# Editing an antibody against a *Paenibacillus woosongensis* carrier domain-containing protein

Target sequence: MDMRRIVLELIEKVLESQNSLNPDENLVDQGLDSIKTIQFIVQLEEKIGITIADDDLLMENFDRIEKIISLIDKNLVK

Starting antibody Fv (heavy chain H: and light chain L:, each numbered sequentially): VH: QVQLQESGPELVKPGASVKISCKASGYDSTNNLDSWVKQSNGKSLEWIGIILDNSPFTNYNQKFKGKATLTVDQASSTAYMQLNSLTSEDSAVYYCVRLNLQNQPHGYWGQGTTLTVSS VL: DIVLTQSPSSIYASLGERVTLTCKASQDIRKVLNWFQQKPGKSPKTLIYRASNLADGVPSRFSGGGSGQDYSLTISSLEFEDIGIYYCLQLFALPWTFGGGTRLEIK

Co-folded model of the target and the binder:
Amino acid sequence: MDMRRIVLELIEKVLESQNSLNPDENLVDQGLDSIKTIQFIVQLEEKIGITIADDDLLMENFDRIEKIISLIDKNLVK
Amino acid sequence: QVQLQESGPELVKPGASVKISCKASGYDSTNNLDSWVKQSNGKSLEWIGIILDNSPFTNYNQKFKGKATLTVDQASSTAYMQLNSLTSEDSAVYYCVRLNLQNQPHGYWGQGTTLTVSS
Amino acid sequence: DIVLTQSPSSIYASLGERVTLTCKASQDIRKVLNWFQQKPGKSPKTLIYRASNLADGVPSRFSGGGSGQDYSLTISSLEFEDIGIYYCLQLFALPWTFGGGTRLEIK
Repeated sequence: MDMRRIVLELIEKVLESQNSLNPDENLVDQGLDSIKTIQFIVQLEEKIGITIADDDLLMENFDRIEKIISLIDKNLVK
Repeated sequence: QVQLQESGPELVKPGASVKISCKASGYDSTNNLDSWVKQSNGKSLEWIGIILDNSPFTNYNQKFKGKATLTVDQASSTAYMQLNSLTSEDSAVYYCVRLNLQNQPHGYWGQGTTLTVSS
Repeated sequence: DIVLTQSPSSIYASLGERVTLTCKASQDIRKVLNWFQQKPGKSPKTLIYRASNLADGVPSRFSGGGSGQDYSLTISSLEFEDIGIYYCLQLFALPWTFGGGTRLEIK
């Protein structure tokens, strides 16, 4: 499973800005908000077949690619 | 322009349930997020939860889990909120708010539904 | 939960006056903050999104600014139709939370 590639593709899709994604920079500074995060979560859950727990739906869990990958790994083990 | 029409005022007894509707008209886009807000005493505002119009995704404010249930009928562009086990503390004005996930960013508000729970 | 504190609680101002409202967040919300207006007996209307962007159909006398924890809404020249209550709303994190409102009235 190439989770980093999947996450990058989905984040770029939801941001759909004219600017390239900088995967090492904060995603909120690149246009992510809670609405776009909800869109990302729905697409991610559909693609990977996981359910992210309500308690993990905090903006700070999604503001960096590495945090998103760690959250996915947490939910795949369960 | 999107216009949201909520169902009319409700007067109900404690312990009952009520279902408030919110019908959208005007520009009809996909990927809408419907949200519900409680306004108490004409001032205090609380977010209740969200539901998407084309996905089973929901998320509730912890305070309203078990109290509120959100559903959507895509075919009629109508969102619903059911409130259960009503008490006088549930008396408030309830607003639906619609946001589009693609175009963002500023929600359209319904006219509000006044709920009065009286013993 | 992120707490939004609005000040002042009420403003009494004259027509044509410049009016500034503030909203302070309990943590950095990175400009993910909206302002909306509720006129007496009317449904709310969004004025500003993401701290500084004017919503469609909102007069240019409205503007927003700020960053981090500190945000403001400015009306450059007050008009009669601006009477109402103004709220801030953060969309940075769930649960979404509102400020307590600022009531704007004409002297």

Every structure and effect on binding here is computationally predicted, not measured.

## H:F57→Y, H:L99→M, H:L101→S and L:F92→I

Q: What do these four loop edits do together?

A: Predicted affinity is about unchanged, so the starting design remains the parent. H:Y57 loses target L57, and L:I92 only grazes target V28 and M59. H:S101 trades packing on target Q39 for a hydrogen bond to E16, which may compensate, though the pose also shifts.

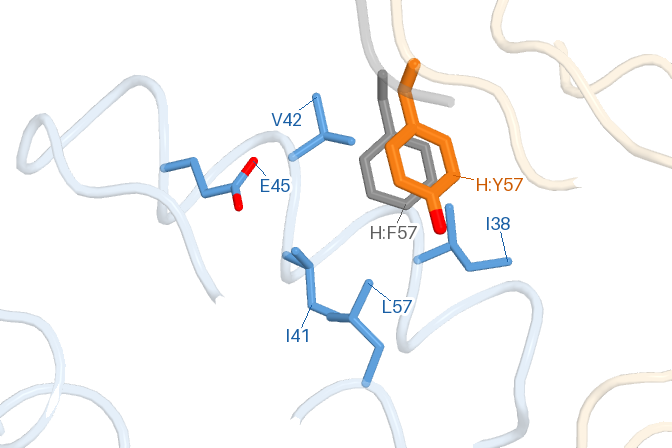
H:F57→Y near target I38, V42 and L57, with the old side chain gray, the new one orange and target residues blue. Dashes in these pictures mark polar contacts in a single prediction; some don't hold up in repeat predictions, and the text doesn't count them.

## H:Q104→N

Q: Does a shorter amide matter in CDR-H3?

A: The variant ranks better and becomes the parent. H:Q104 brushes target D33, whereas asparagine has no lasting contact. The benefit may be indirect, since the H:L101 backbone gains a hydrogen bond to target Q39.

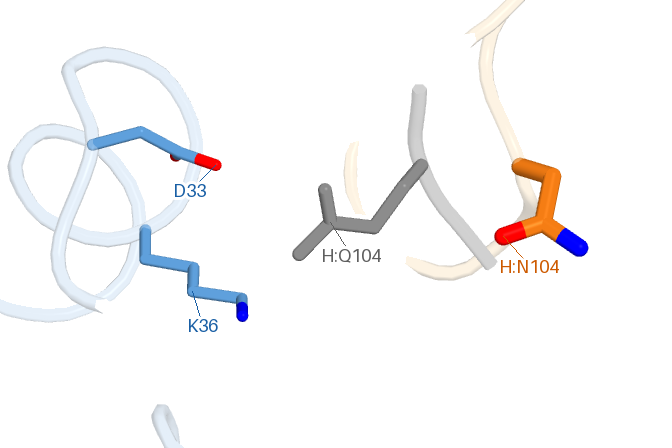
H:Q104→N beside target D33 and K36.

## L:L94→V

Q: What about trimming this CDR-L3 leucine?

A: It ranks about level, and the parent stays. Valine packs against target L57 instead of grazing S34. CDR-H2 gains two hydrogen bonds, but H:L52 leaves target V42, so the changes may cancel.

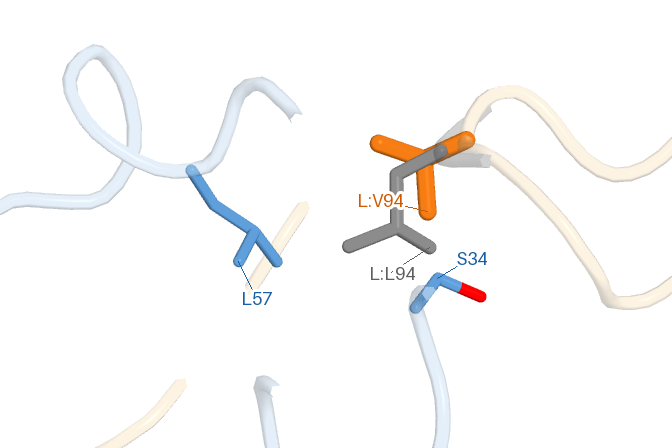
L:L94→V with target S34 and L57.

## H:T58→I, H:L101→M, H:Q102→N and L:K31→N

Q: How do these edits across three loops fare?

A: Predicted affinity decreases, and they are dropped. H:M101 reaches target I35 but lacks leucine's I38 contact and backbone hydrogen bond to Q39. Framework H:K65 also loses its salt bridge to target D55. The other edited residues hardly engage the target, but no single edit can be blamed.

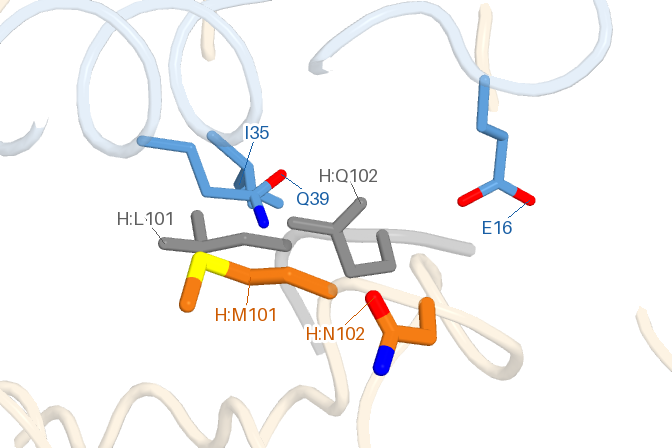
H:L101→M and H:Q102→N near target E16, I35 and Q39, with the parent overlaid on the new pose.

## H:F57→Y and H:L101→R

Q: What happens when two hydrophobic contacts become more polar?

A: The variant ranks far worse. In CDR-H2, tyrosine keeps target I38 but exchanges I41 and L57 for V42, perhaps because its hydroxyl suits this oily patch poorly. Arginine still engages target Q39, while the H:K65 salt bridge to D55 disappears. Either edit could be responsible.

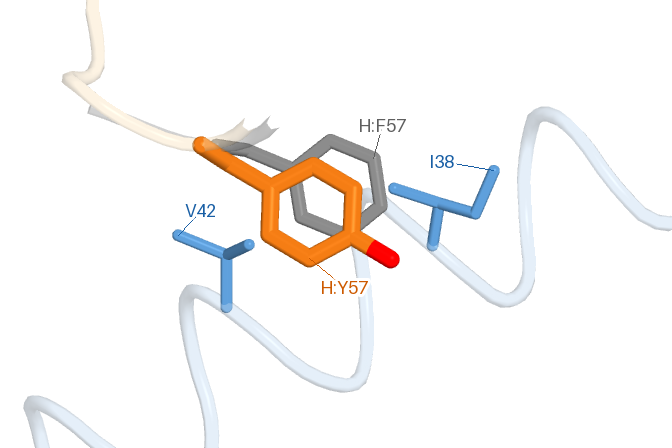
H:F57→Y near target I38 and V42, with the parent overlaid.

## L:V32→Y

Q: How does a large aromatic do in CDR-L1?

A: This is expected to be a much weaker binder. Valine rests against target D33, and tyrosine may be too bulky there. The variant has no reliable pose, so contacts cannot confirm that.

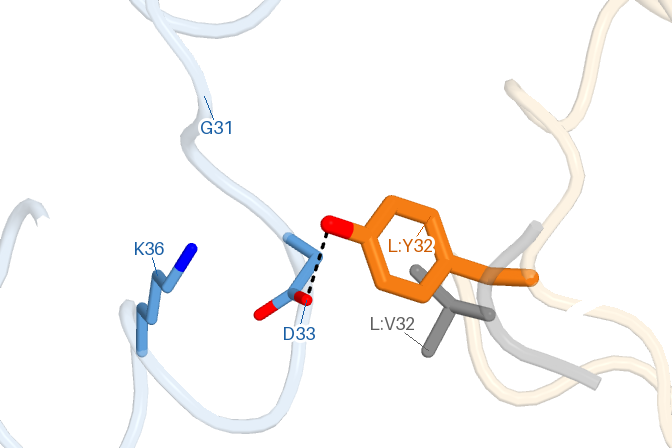
L:V32→Y with target G31, D33 and K36.

## H:F57→L and H:P105→Y

Q: What if CDR-H2 gives up an aromatic and CDR-H3 takes one on?

A: Predicted affinity increases, and both edits carry forward. H:L57 preserves the packing on target I38, I41 and L57. Where proline has no stable contact, H:Y105 lies against target D33 and I35 and hydrogen-bonds to D33, a plausible source of the gain. H:S55 and H:N59 also add hydrogen bonds, to target E45 and the D54 backbone respectively.

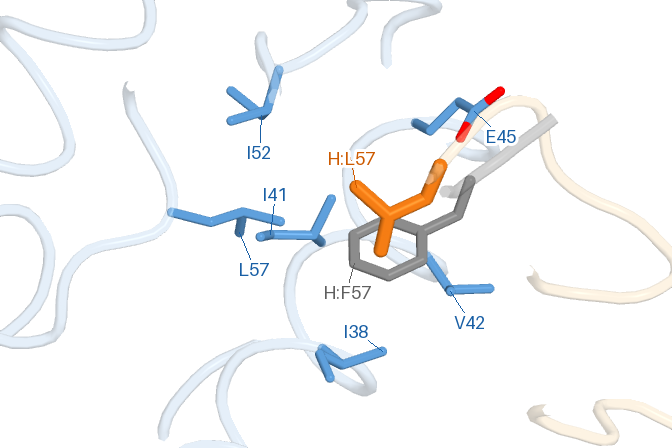
H:F57→L among target I38, I41, V42 and L57.

## H:L57→F and H:L101→M

Q: What does restoring phenylalanine do alongside a CDR-H3 methionine?

A: The pair ranks worse. The ring adds target V42 to its contacts, but the H:S55 and H:N59 hydrogen bonds vanish, suggesting that leucine lets the loop sit better. H:M101 again gives up target I38 and the backbone bond to Q39, so the cost may be shared.

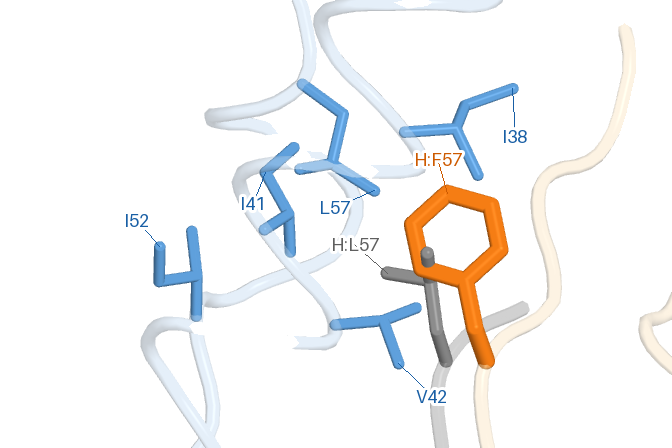
H:L57→F among target I38, I41, V42 and L57.

## H:T58→I, H:L99→H, H:L101→M and H:N104→Q

Q: Where does a broader heavy-chain revision lead?

A: It is expected to be a stronger binder and becomes the parent. The restored H:Q104 hydrogen-bonds to target Q39, perhaps through its longer reach. Yet H:H99 and H:M101 lose the leucines' contacts, H:I58 only skims the target, and L:R30 loses a salt bridge to target D29. The contacts do not fully explain this gain.

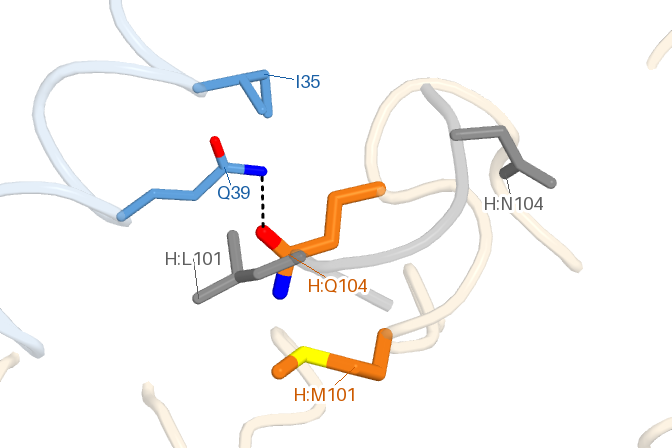
H:L101→M and H:N104→Q near target I35 and Q39, with the parent overlaid.

## H:I58→V, H:Q104→E, H:Y105→F and L:V32→P

Q: What comes of three similarly shaped replacements and a proline?

A: Predicted affinity decreases sharply. H:E104 loses the hydrogen bond to target Q39. H:F105, lacking a hydroxyl, loses the one to D33 and settles against I35, I38 and Q39. L:P32 keeps valine's contact and H:V58 stays peripheral, so the missing bonds are a likely, though unisolated, cause.

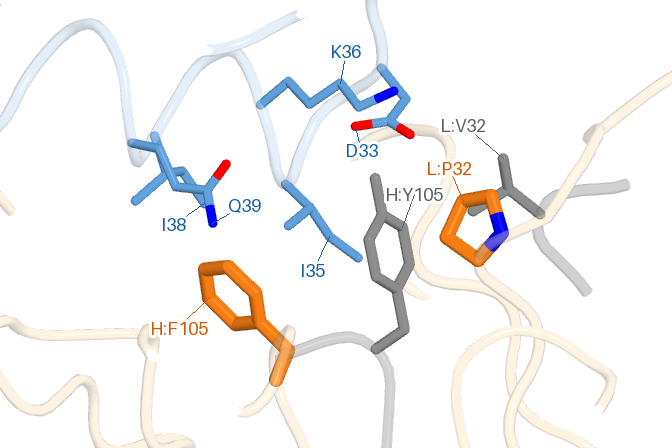
H:Y105→F and L:V32→P with target D33, I35, I38 and Q39.

## H:Y105→K

Q: Can lysine stand in for tyrosine beside acidic target D33?

A: No, the variant ranks far worse. A salt bridge is conceivable, but lysine finds no steady partner, forfeiting both the hydrogen bond and the packing on target D33 and I35. This lone edit points directly to tyrosine's importance.

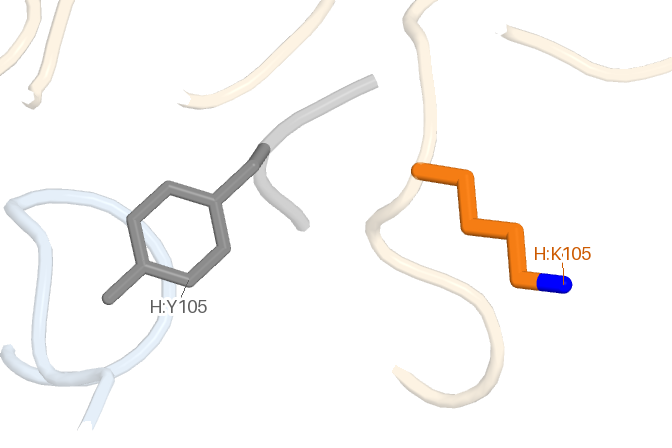
H:Y105→K with the parent overlaid and no target residue close enough to draw.

## L:K31→N

Q: Does removing this CDR-L1 charge matter?

A: Predicted affinity holds about steady, and the parent is kept. Neither residue makes lasting contact with the target, which probably explains the tolerance.

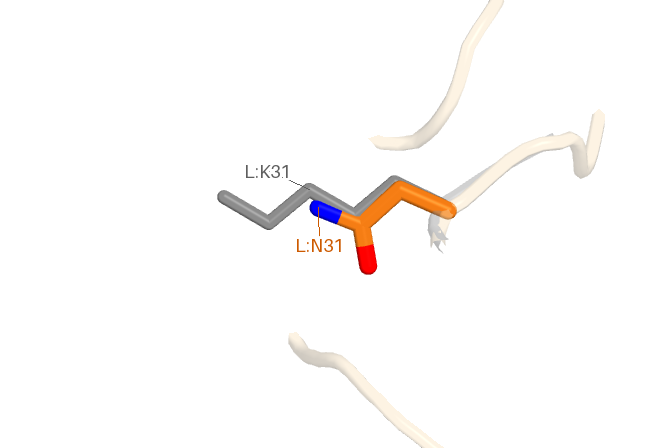
L:K31→N, with no target residue near enough to show.

## L:R30→K and L:L91→G

Q: What do two smaller light-chain residues change?

A: A much weaker binder is expected. Lysine still touches target V28 but loses arginine's hydrogen bonds to the V28 and D29 backbone. Glycine retains the backbone bond to target S34, though it may loosen CDR-L3. The pose shifts, and CDR-H2 loses contacts with target E45 and T51.

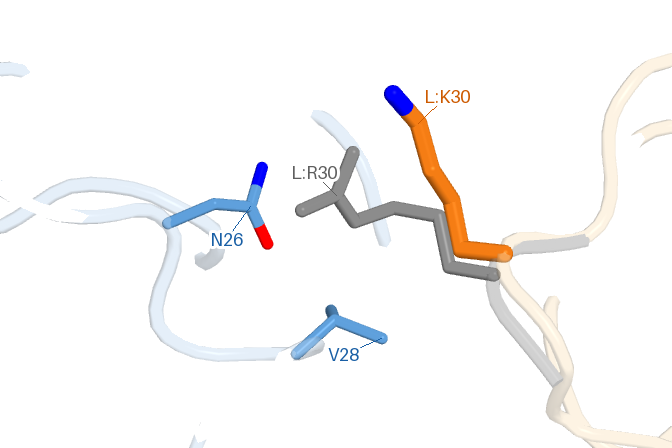
L:R30→K near target N26 and V28, with the parent overlaid.

## H:Y105→E

Q: How does an acid fare at this CDR-H3 position?

A: It ranks far worse. Glutamate keeps none of tyrosine's contacts, and the pose moves. Target D33 may repel it, but lysine also fares badly, so losing tyrosine's ring and hydroxyl is the simpler explanation.

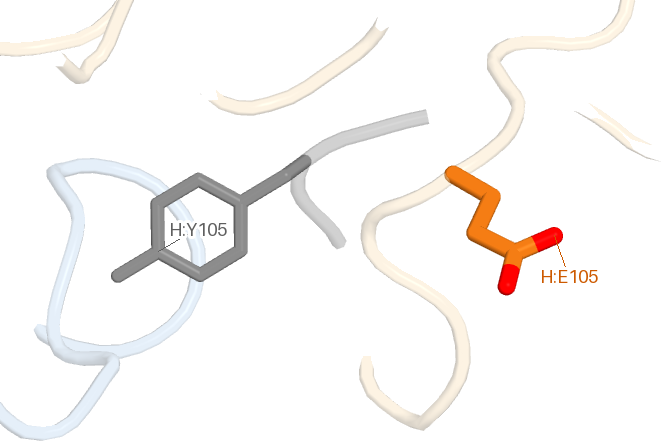
H:Y105→E with the parent overlaid and no target residue within drawing range.

## H:Y105→E and L:F92→H

Q: Does a CDR-L3 histidine alter that picture?

A: Predicted affinity again falls far below the parent's. H:E105 remains disengaged. L:H92 keeps the backbone hydrogen bond to target S34 but loses phenylalanine's packing on V28 and D33. Because glutamate alone is so costly, histidine's own effect is unclear.

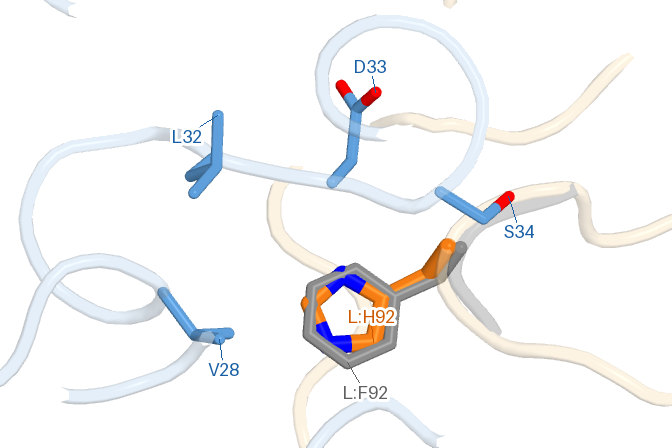
L:F92→H with target V28, L32, D33 and S34.

## The final design and what the target wants

The best design carries H:F57→L, H:T58→I, H:L99→H, H:L101→M and H:P105→Y, with H:104 back at glutamine. It ranks far better than the start, and its interface is predicted with confidence.

Final sequence: VH: QVQLQESGPELVKPGASVKISCKASGYDSTNNLDSWVKQSNGKSLEWIGIILDNSPLINYNQKFKGKATLTVDQASSTAYMQLNSLTSEDSAVYYCVRHNMQNQYHGYWGQGTTLTVSS VL: DIVLTQSPSSIYASLGERVTLTCKASQDIRKVLNWFQQKPGKSPKTLIYRASNLADGVPSRFSGGGSGQDYSLTISSLEFEDIGIYYCLQLFALPWTFGGGTRLEIK

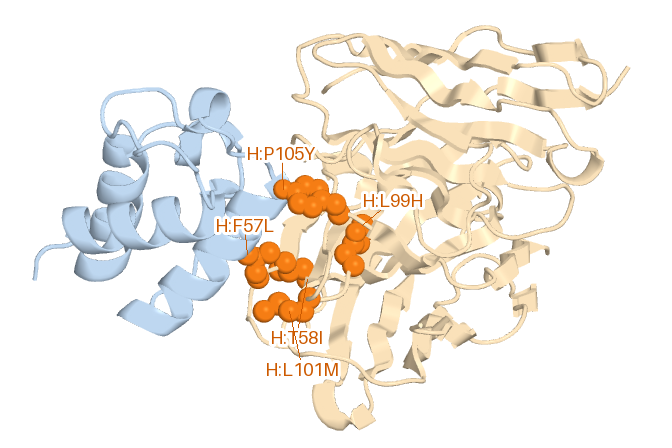
The final complex, with the target pale blue, the binder pale orange and side chains that differ from the start as orange spheres.

The predictions most clearly favor tyrosine at H:105, where it both packs against target I35 and hydrogen-bonds to D33. Against the hydrophobic patch of target I38, I41 and L57, the favored design places aliphatic H:L33, H:I50, H:L52 and H:L57. Polar contacts surround them: H:S55 to target E45, H:N59 to D54, H:K65 to D54 and D55, and H:Q104 to Q39.

On the light chain, the predictions favor keeping L:R30 against the target backbone, compact L:V32 beside D33, and L:L91, L:F92 and L:W96 around S34. They argue against lysine or glutamate at H:105 and a bulky ring at L:32. H:101 and H:104 are best judged in context, since H:M101 appears in both better and worse variants, and improvements accompany both directions of the amide swap at H:104.